Designing a minibinder for an Archaeoglobus Zn-ribbon domain-containing OB-fold protein

The target is a Zn-ribbon domain-containing OB-fold protein from Archaeoglobus: MVTRYEGIPFVARFRWSVGELFDEFLNGLRNAKLIASKCSCGYTVLPPRIRCPKCYAKLSRENLVEISGKGVIEAYTRVFFKLDGNGNEIWLDKPVTLAMVKFEGVNSTLVLPYLDTEISEGTEVEVVWRDERSGSVSDILGVRRVKV

The starting binder is: GVILAIAVIDRSDDDDDPDSFYFVFYFDGNRRDRDRVRDKIEKFRDSYFDNIEFIEEGENYIKVRLSDEDDEDLLFYFPAFIVRIVSKLERRRQ

Predicted starting complex, target first:
Amino acid sequence: MVTRYEGIPFVARFRWSVGELFDEFLNGLRNAKLIASKCSCGYTVLPPRIRCPKCYAKLSRENLVEISGKGVIEAYTRVFFKLDGNGNEIWLDKPVTLAMVKFEGVNSTLVLPYLDTEISEGTEVEVVWRDERSGSVSDILGVRRVKV
Amino acid sequence: GVILAIAVIDRSDDDDDPDSFYFVFYFDGNRRDRDRVRDKIEKFRDSYFDNIEFIEEGENYIKVRLSDEDDEDLLFYFPAFIVRIVSKLERRRQ
């Protein structure tokens, strides 16, 4: 298996059930797009899911929507070290700030690295994309404060 | 305060085993915060996900393992849950 210690600290490599909706999410990432599921009940979830988290209705490709890469920070914390494959602590040169981001039009949240220094709840952010993308969660480098 | 570390660890040298997530929480001498975090994780596990295991616990740390049982809800909800509770604890103590 490939490298397990790079990319987004909370969005790590997993083995999970791969459905057609998650494949569409990954294809979206390749094209610097965030794809979510929007249920007829109004609930929108990112990444897309085959069941609505609110009402459990079945969701399909017809429920996929692109959402903007803009959002606000609802919570955050700092991570000072990570673990390697043997459980050893690898202390980071600088702490990584992890932000819980609520994207515009999305009812769920996603945890991503925060790439700027100053942070507070309510900070407006946008996704920062890797230049060369492969269709994986690592295509997202994190979020950065929206500058005016 | 709380120091959070997250790693995807290939929990087995054997290719047959699934990946696991580990979370390690260190507490800088505040056992009340440790007890609060432990209690909330336990309630989250008991309410939603059986595949969260307390691996190690000490006076100033907790280590939790999430098994890779093909439950994508756990992969996305638990990190958000953790960031939310840790953020609240950090702000109350600052």
């Amino acid at each position: 298996m490939v490298t397990r210690y790079e990319g987004i600290p909370f969005v790590a490599r997993f083995r999970w059930s791969v459905g057609e909706l998650f494949d569409e999410f990954l294809n979206g990432l390749r094209n610097a797009k965030l794809i979510a599921s929007k249920c007829s009940c109004g609930y929108t979830v990112l990444p897309p899911r085959i069941r609505c988290p609110k009402c459990y209705a079945k969701l399909s490709r017809e429920n996929l929507v692109e959402i903007s890469g803009k959002g606000v920070i609802e919570a955050y914390t700092r991570v000072f070290f990570k673990l390697d494959g043997n459980g050893n602590e690898i202390w980071l040169d600088k702490p990584v700030t992890l932000a819980m981001v609520k994207f515009e039009g999305v009812n769920s949240t996603l945890v991503l690295p925060y790439l700027d220094t100053e942070i507070s709840e309510g900070t407006e952010v946008e996704v920062v994309w890797r230049d060369e993308r492969s269709g994986s969660v690592s295509d997202i480098l994190g979020v950065r404060r929206v500058k005016v | 305060g709380v120091i959070l570390a997250i790693a995807v660890i290939d929990r087995s040298d054997d290719d047959d085993d699934p990946d696991s997530f580990y979370f390690v929480f260190y507490f800088d001498g505040n056992r009340r915060d440790r007890d609060r975090v432990r209690d909330k994780i336990e309630k989250f596990r008991d309410s939603y996900f059986d595949n969260i295991e307390f691996i190690e616990e000490g006076e100033n740390y907790i280590k939790v393992r999430l098994s890779d049982e093909d439950d994508e809800d756990l992969l996305f909800y638990f990190p958000a849950f953790i960031v939310r509770i840790v953020s609240k604890l950090e702000r109350r103590r600052q």

All structures and effects described here come from a structural model, so they are plausible predictions that no experiment has checked.

1. What does I3L/I6H/E72P do to the starting binder? Its first strand rests I3 on target F80 and F81 and I6 on target F10, while its E72 grazes target S17 and R49. The result is predicted to bind better and becomes the working design. H6 hydrogen-bonds to the target backbone from F81 to L83, P72 meets target V18, and L3 makes only faint contact. The new hydrogen bonds may help, but no single mutation can take the credit.

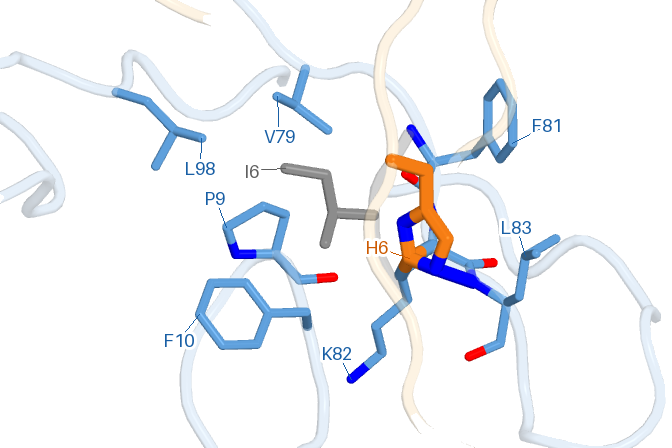
I6H, with the old side chain gray, the new one orange, and target residues including F10, F81 and L83 blue. Only one of the repeated predictions is pictured each time, with dashes for its possible hydrogen bonds; the text follows the consensus of the predictions, so the two can differ.

2. How does D17G/S87A fare? Binder D17 makes a backbone hydrogen bond with target R15, and binder S87 touches target A75 and hydrogen-bonds to the Y76 backbone. The predicted effect is negative, so both mutations are dropped. G17 has no lasting contact and A87 only brushes the target. Losing the serine hydroxyl, the loop contact or both is the likely cost.

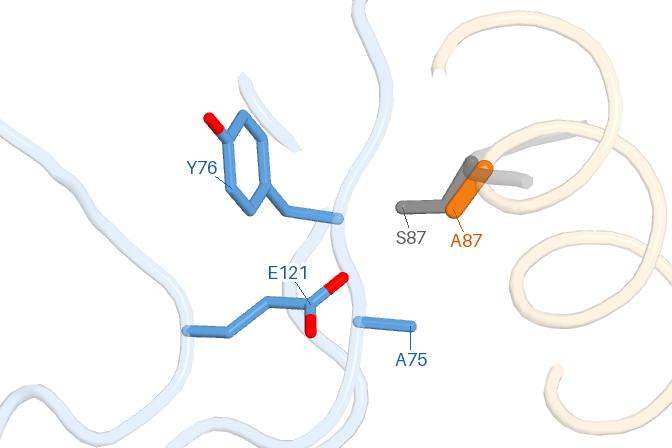
S87A beside target A75, Y76 and E121.

3. What about V83L/S87F? On the binder's second helix, V83 sits among target A75, Y76, T77 and V111, and S87 bonds to the target's Y76 backbone. This design is far less likely to bind, by the model, and is set aside. No reliable pose emerges. Larger side chains may crowd this closely fitted face, and phenylalanine cannot replace serine's hydrogen bond.

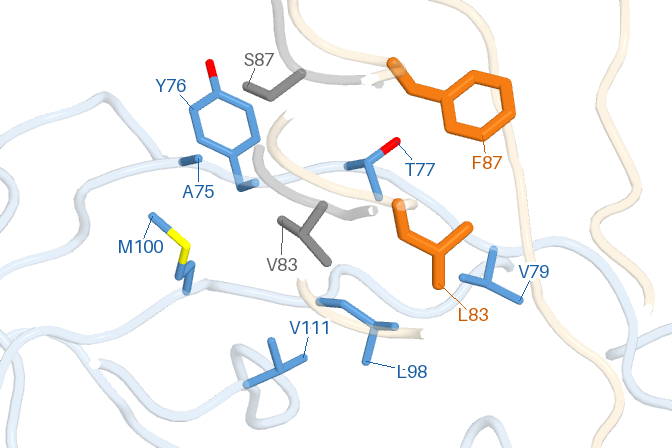
V83L/S87F laid onto the earlier pose, near target A75, Y76, T77 and V111.

4. What follows from I9P/R11K? In a binder loop, I9 lies against target A12 and R13, and R11 is near the like charges of target R13 and R15. Predicted binding is about the same, and the working design stands. Both new residues only skim the target, suggesting that these positions contribute little.

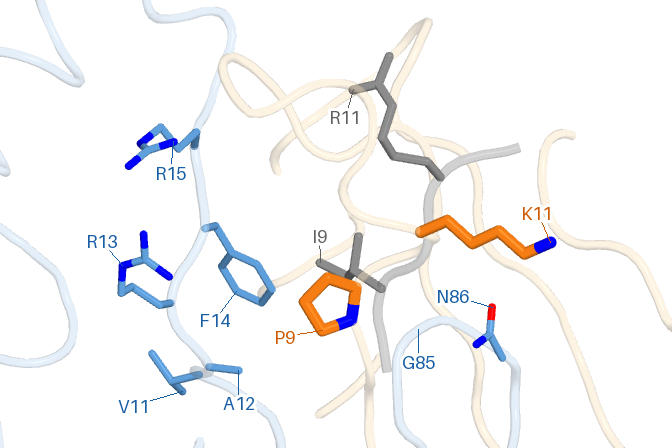
I9P/R11K near target A12, R13, R15 and G85.

5. How does the binder respond to D19E/A80L? Its D19 grazes target F14 and R15, while its A80 rests on target M100. The modelled interface deteriorates sharply, and neither mutation is kept. The model cannot place the binder with confidence. Leucine may be too large for alanine's space, though its effect is not separated from that of D19E.

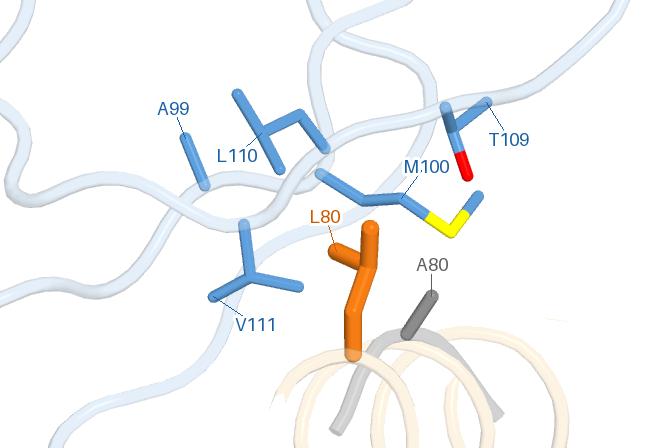
A80L laid onto the earlier pose, near target M100, T109 and V111.

6. What happens with V24I/R84L? Binder V24 contacts target F81 and L83, and binder R84 lies on target M100. The pair is expected to reduce affinity greatly and is discarded. There is no dependable pose to inspect. Extra bulk on the strand or the loss of a long, polar-tipped side chain on the helix could be responsible.

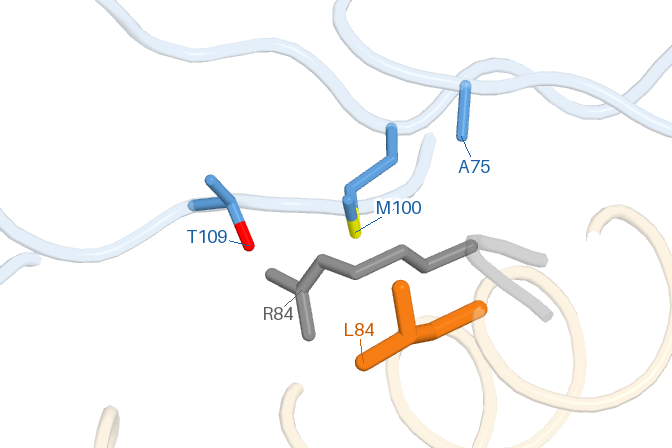
R84L beside target A75, M100 and T109.

7. What is the effect of V2W/H6W/A7L? Binder V2 touches target F80, H6 bonds to the target's F81 to L83 backbone, and A7 brushes target P9 and F10. Expected affinity hardly moves, so the working design stays. W6 trades the hydrogen bonds for wider packing that includes target P9 and V79, while W2 and L7 find no new partners. Gains here and elsewhere may offset the lost bonds.

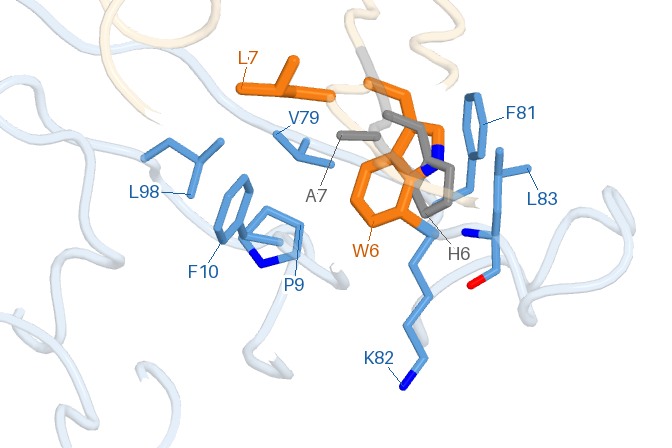
H6W/A7L near target P9, F10, V79 and F81.

8. Where does V2I/A80I lead? Binder V2 and A80 lie against target F80 and M100, respectively. The design is predicted to bind worse and is not kept. Its pose is uncertain. Two designs that enlarge binder position 80 have now lost ground, which suggests limited room there, although each carries a second mutation.

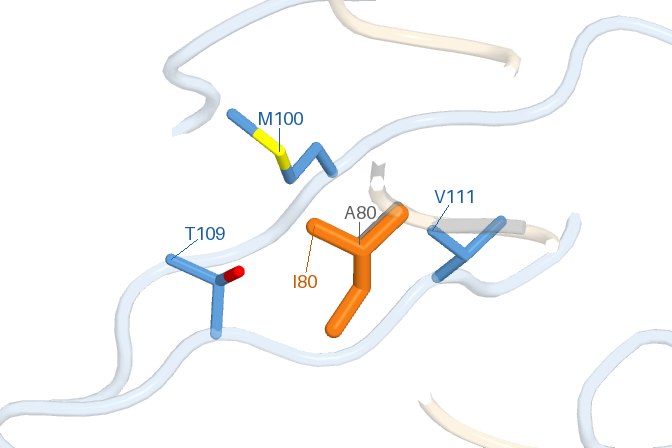
A80I beside target M100, T109 and V111.

9. What does L4F/V86L bring? Binder L4 contacts target F80, F81 and W91, and binder V86 meets target T77. The modelled interface improves, and both mutations join the working design. L86 still meets target T77, while F4 merely grazes target F80. These contacts do not explain the gain.

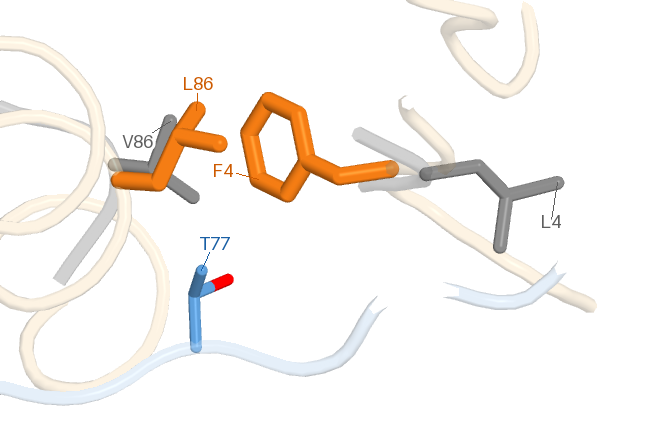
L4F/V86L with target T77, the old binder laid onto the new pose.

10. How does H6Q/D19E compare? Binder H6 now rests on target V79, and binder D19 hydrogen-bonds to the backbone of target F14 and R15. The predicted effect is neutral, and neither is carried forward. Q6 bonds to the target's P9 backbone, E19 loses the aspartate's bonds, and binder F4 gains a backbone bond with target F80. These changes may cancel. Tolerance of E19 here points to A80L as the likelier problem in design 5.

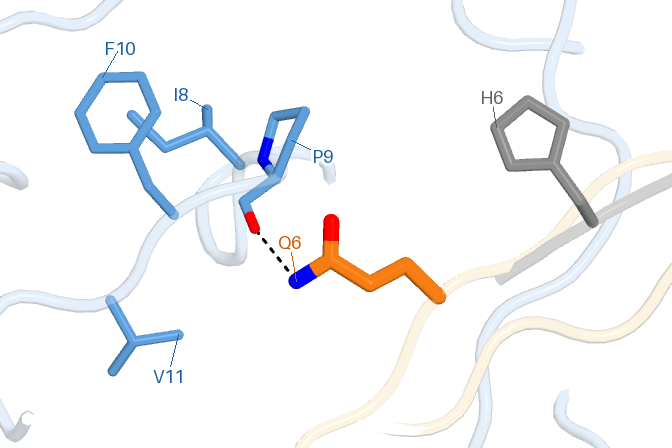
H6Q near target P9 and F10, the old binder laid onto the new pose.

11. What comes of F4L/F21L/R84H? Binder F4 brushes target F80, F21 has no stable target partner, and R84 touches target M100 and forms a salt bridge with target E74. The predicted effect is strongly negative, so all three are dropped. No convincing pose is found. Histidine may lack arginine's reach, or F21 may support the binder's own fold, but the causes cannot be separated.

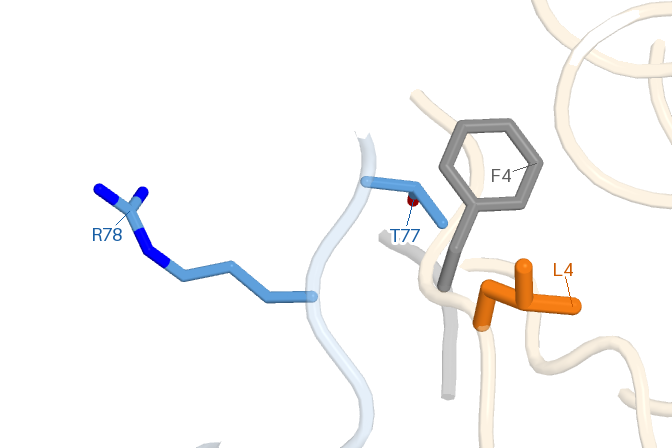
F4L laid onto the earlier pose, near target T77 and R78.

12. What about I9M/E90A? Binder I9 lightly touches target L83, D84 and G85, while binder E90 lies against target T77 and hydrogen-bonds to it. By the model, this design is less likely to bind, and it is set aside. Neither new residue holds a contact, the pose shifts, and binder D19 and S87 lose hydrogen bonds to the target backbone. E90 may help hold the helix in position.

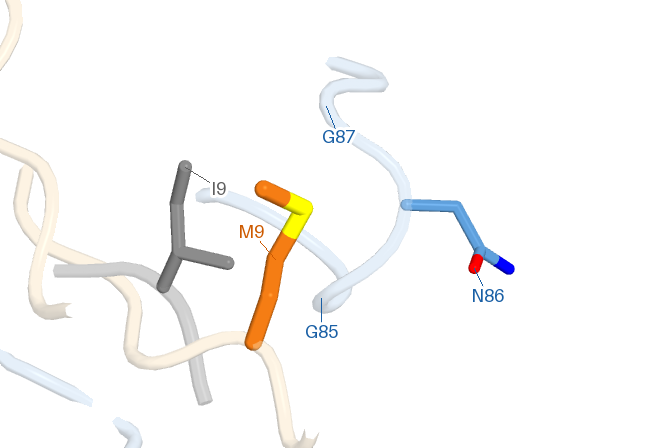
I9M near target G85, N86 and G87, the old binder laid onto the new pose.

13. How does D19T/Y77D fare? Binder D19 bonds to the backbone of target F14 and R15, and binder Y77 hydrogen-bonds to target R49. The pair is expected to enhance affinity and enters the working design. D77 forms a salt bridge with target R49, T19 only grazes target R15, and the binder's first strand gains packing on target V79 and F80. Pairing opposite charges is a plausible contributor, though it is not tested alone.

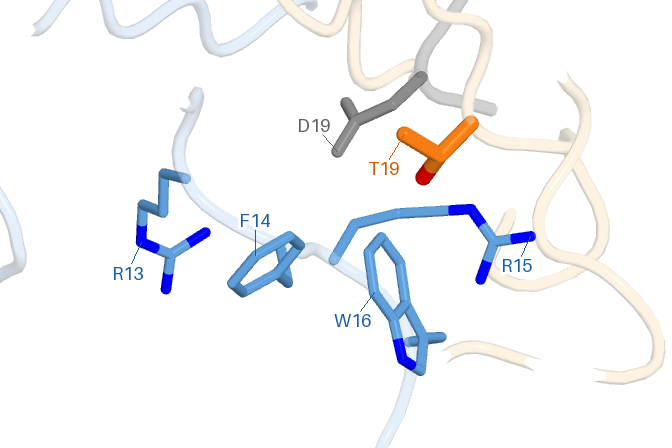
D19T beside target R13, F14, R15 and W16.

14. What does R11K/G29A do? Binder R11 just reaches target R13, and binder G29 has no regular contact. The modelled interface is about as good as before, and the working design is retained. K11 brushes target R15 and A29 stays uninvolved, as might be expected of mild changes at peripheral positions.

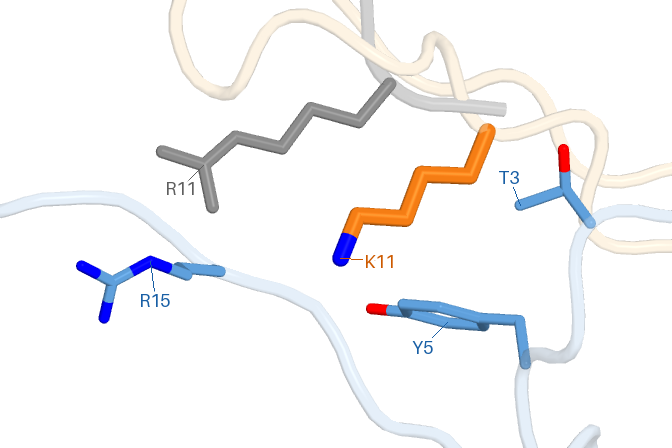
R11K near target T3, Y5 and R15, the old binder laid onto the new pose.

15. What happens with H6F/D73N? Binder H6 now touches target P9 and F10 and bonds to the latter's backbone, while binder D73 forms a salt bridge with target R49. Predicted affinity stays level, so neither is adopted. F6 settles against target V79, K82 and L98, and N73 hydrogen-bonds to target R49. A neutral partner may suffice here because binder D77 still offers a negative charge.

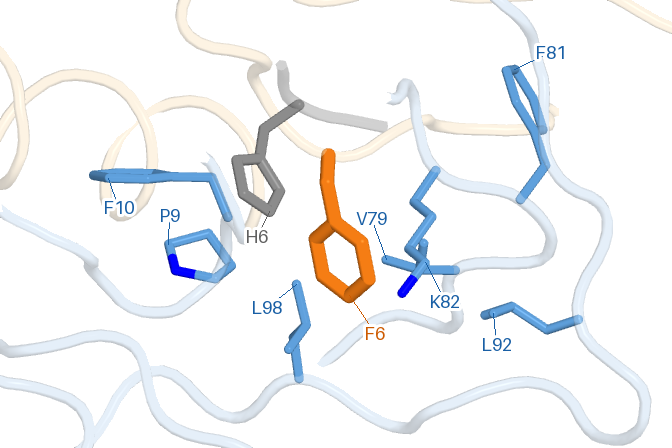
H6F among target P9, F10, V79, K82 and L98.

16. What is the effect of F4Y/R84E? Binder F4 rests on target V79 and binder R84 on target M100. The design is about equally likely to bind, by the model, and is not carried forward. Y4 contacts target F80, and E84 keeps the contact with target M100. Since charge reversal is tolerated, whereas designs with leucine or histidine fare poorly, position 84 may need a flexible, polar-tipped chain more than a positive charge.

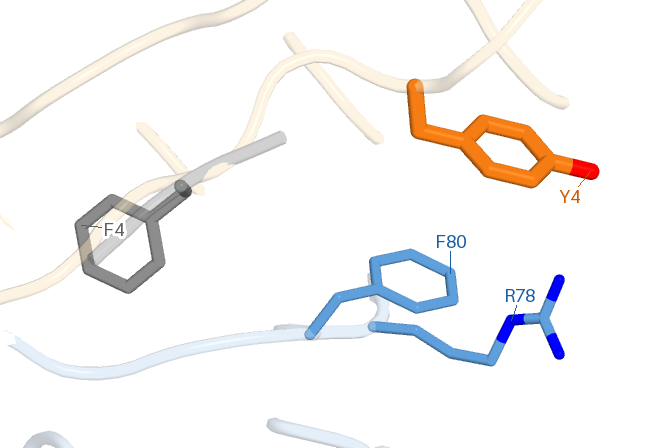
F4Y near target R78 and F80, the old binder laid onto the new pose.

17. How does A5G/A7G compare? Binder A5 and A7 lie against target F81 and L83, respectively. This version is predicted to bind better and becomes the working design. The glycines make little contact, but H6 between them forms backbone-to-backbone hydrogen bonds with target F81 and L83, and binder F21 gains packing on target F10. Removing the methyl groups may let the strand fit the target backbone more closely.

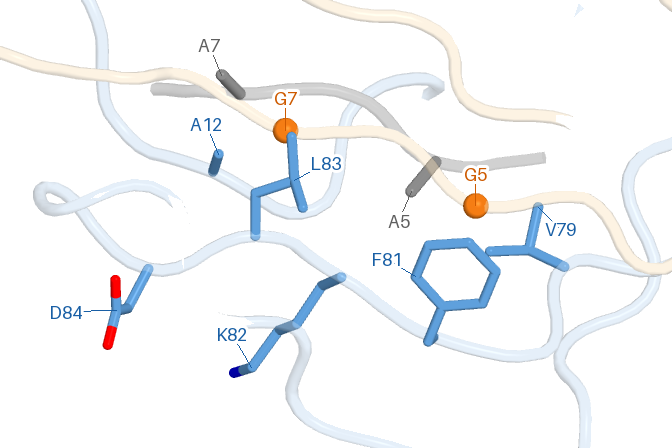
A5G/A7G near target A12, V79, F81 and L83.

Design 17 is the best overall. It carries I3L/L4F/A5G/I6H/A7G/D19T/E72P/Y77D/V86L and is predicted to bind far better than the start, with a confidently modelled interface.

Its sequence is: GVLFGHGVIDRSDDDDDPTSFYFVFYFDGNRRDRDRVRDKIEKFRDSYFDNIEFIEEGENYIKVRLSDEDDPDLLFDFPAFIVRILSKLERRRQ

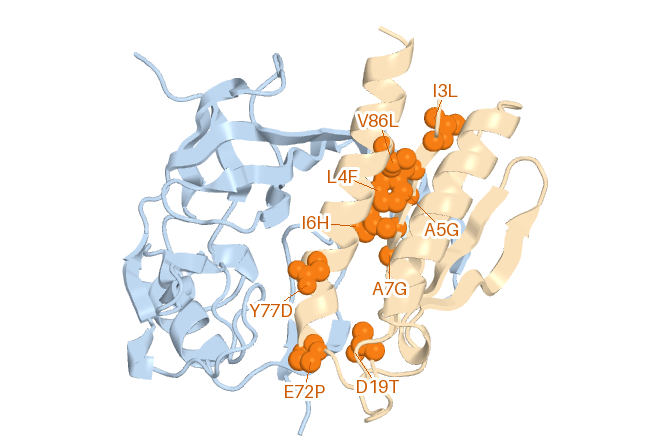
The final complex, with the target pale blue, the binder pale orange, and side chains that differ from the start as orange spheres.

The predictions favor a binder helix that fits closely against the target: small A80 on target M100, compact V83 by target V111, and polar S87 and E90 hydrogen-bonding to target Y76 and T77. Leucine suits binder position 86, and position 84 accepts arginine or glutamate. Earlier in the helix, hydrophobic P72, L75 and F76 cover target V18, F14, W16 and F22, while acidic D77 pairs with target R49.

They also favor a first strand that pairs its backbone with target F80, F81 and L83, with hydrophobic residues at binder positions 3 and 4 and glycines at 5 and 7. Position 6 tolerates varied side chains. The model argues against enlarging binder positions 80, 83 or 87, removing the hydrogen-bonding groups at 87 or 90, and placing leucine or histidine at 84. Each preference is an inference, because every design changes more than one residue.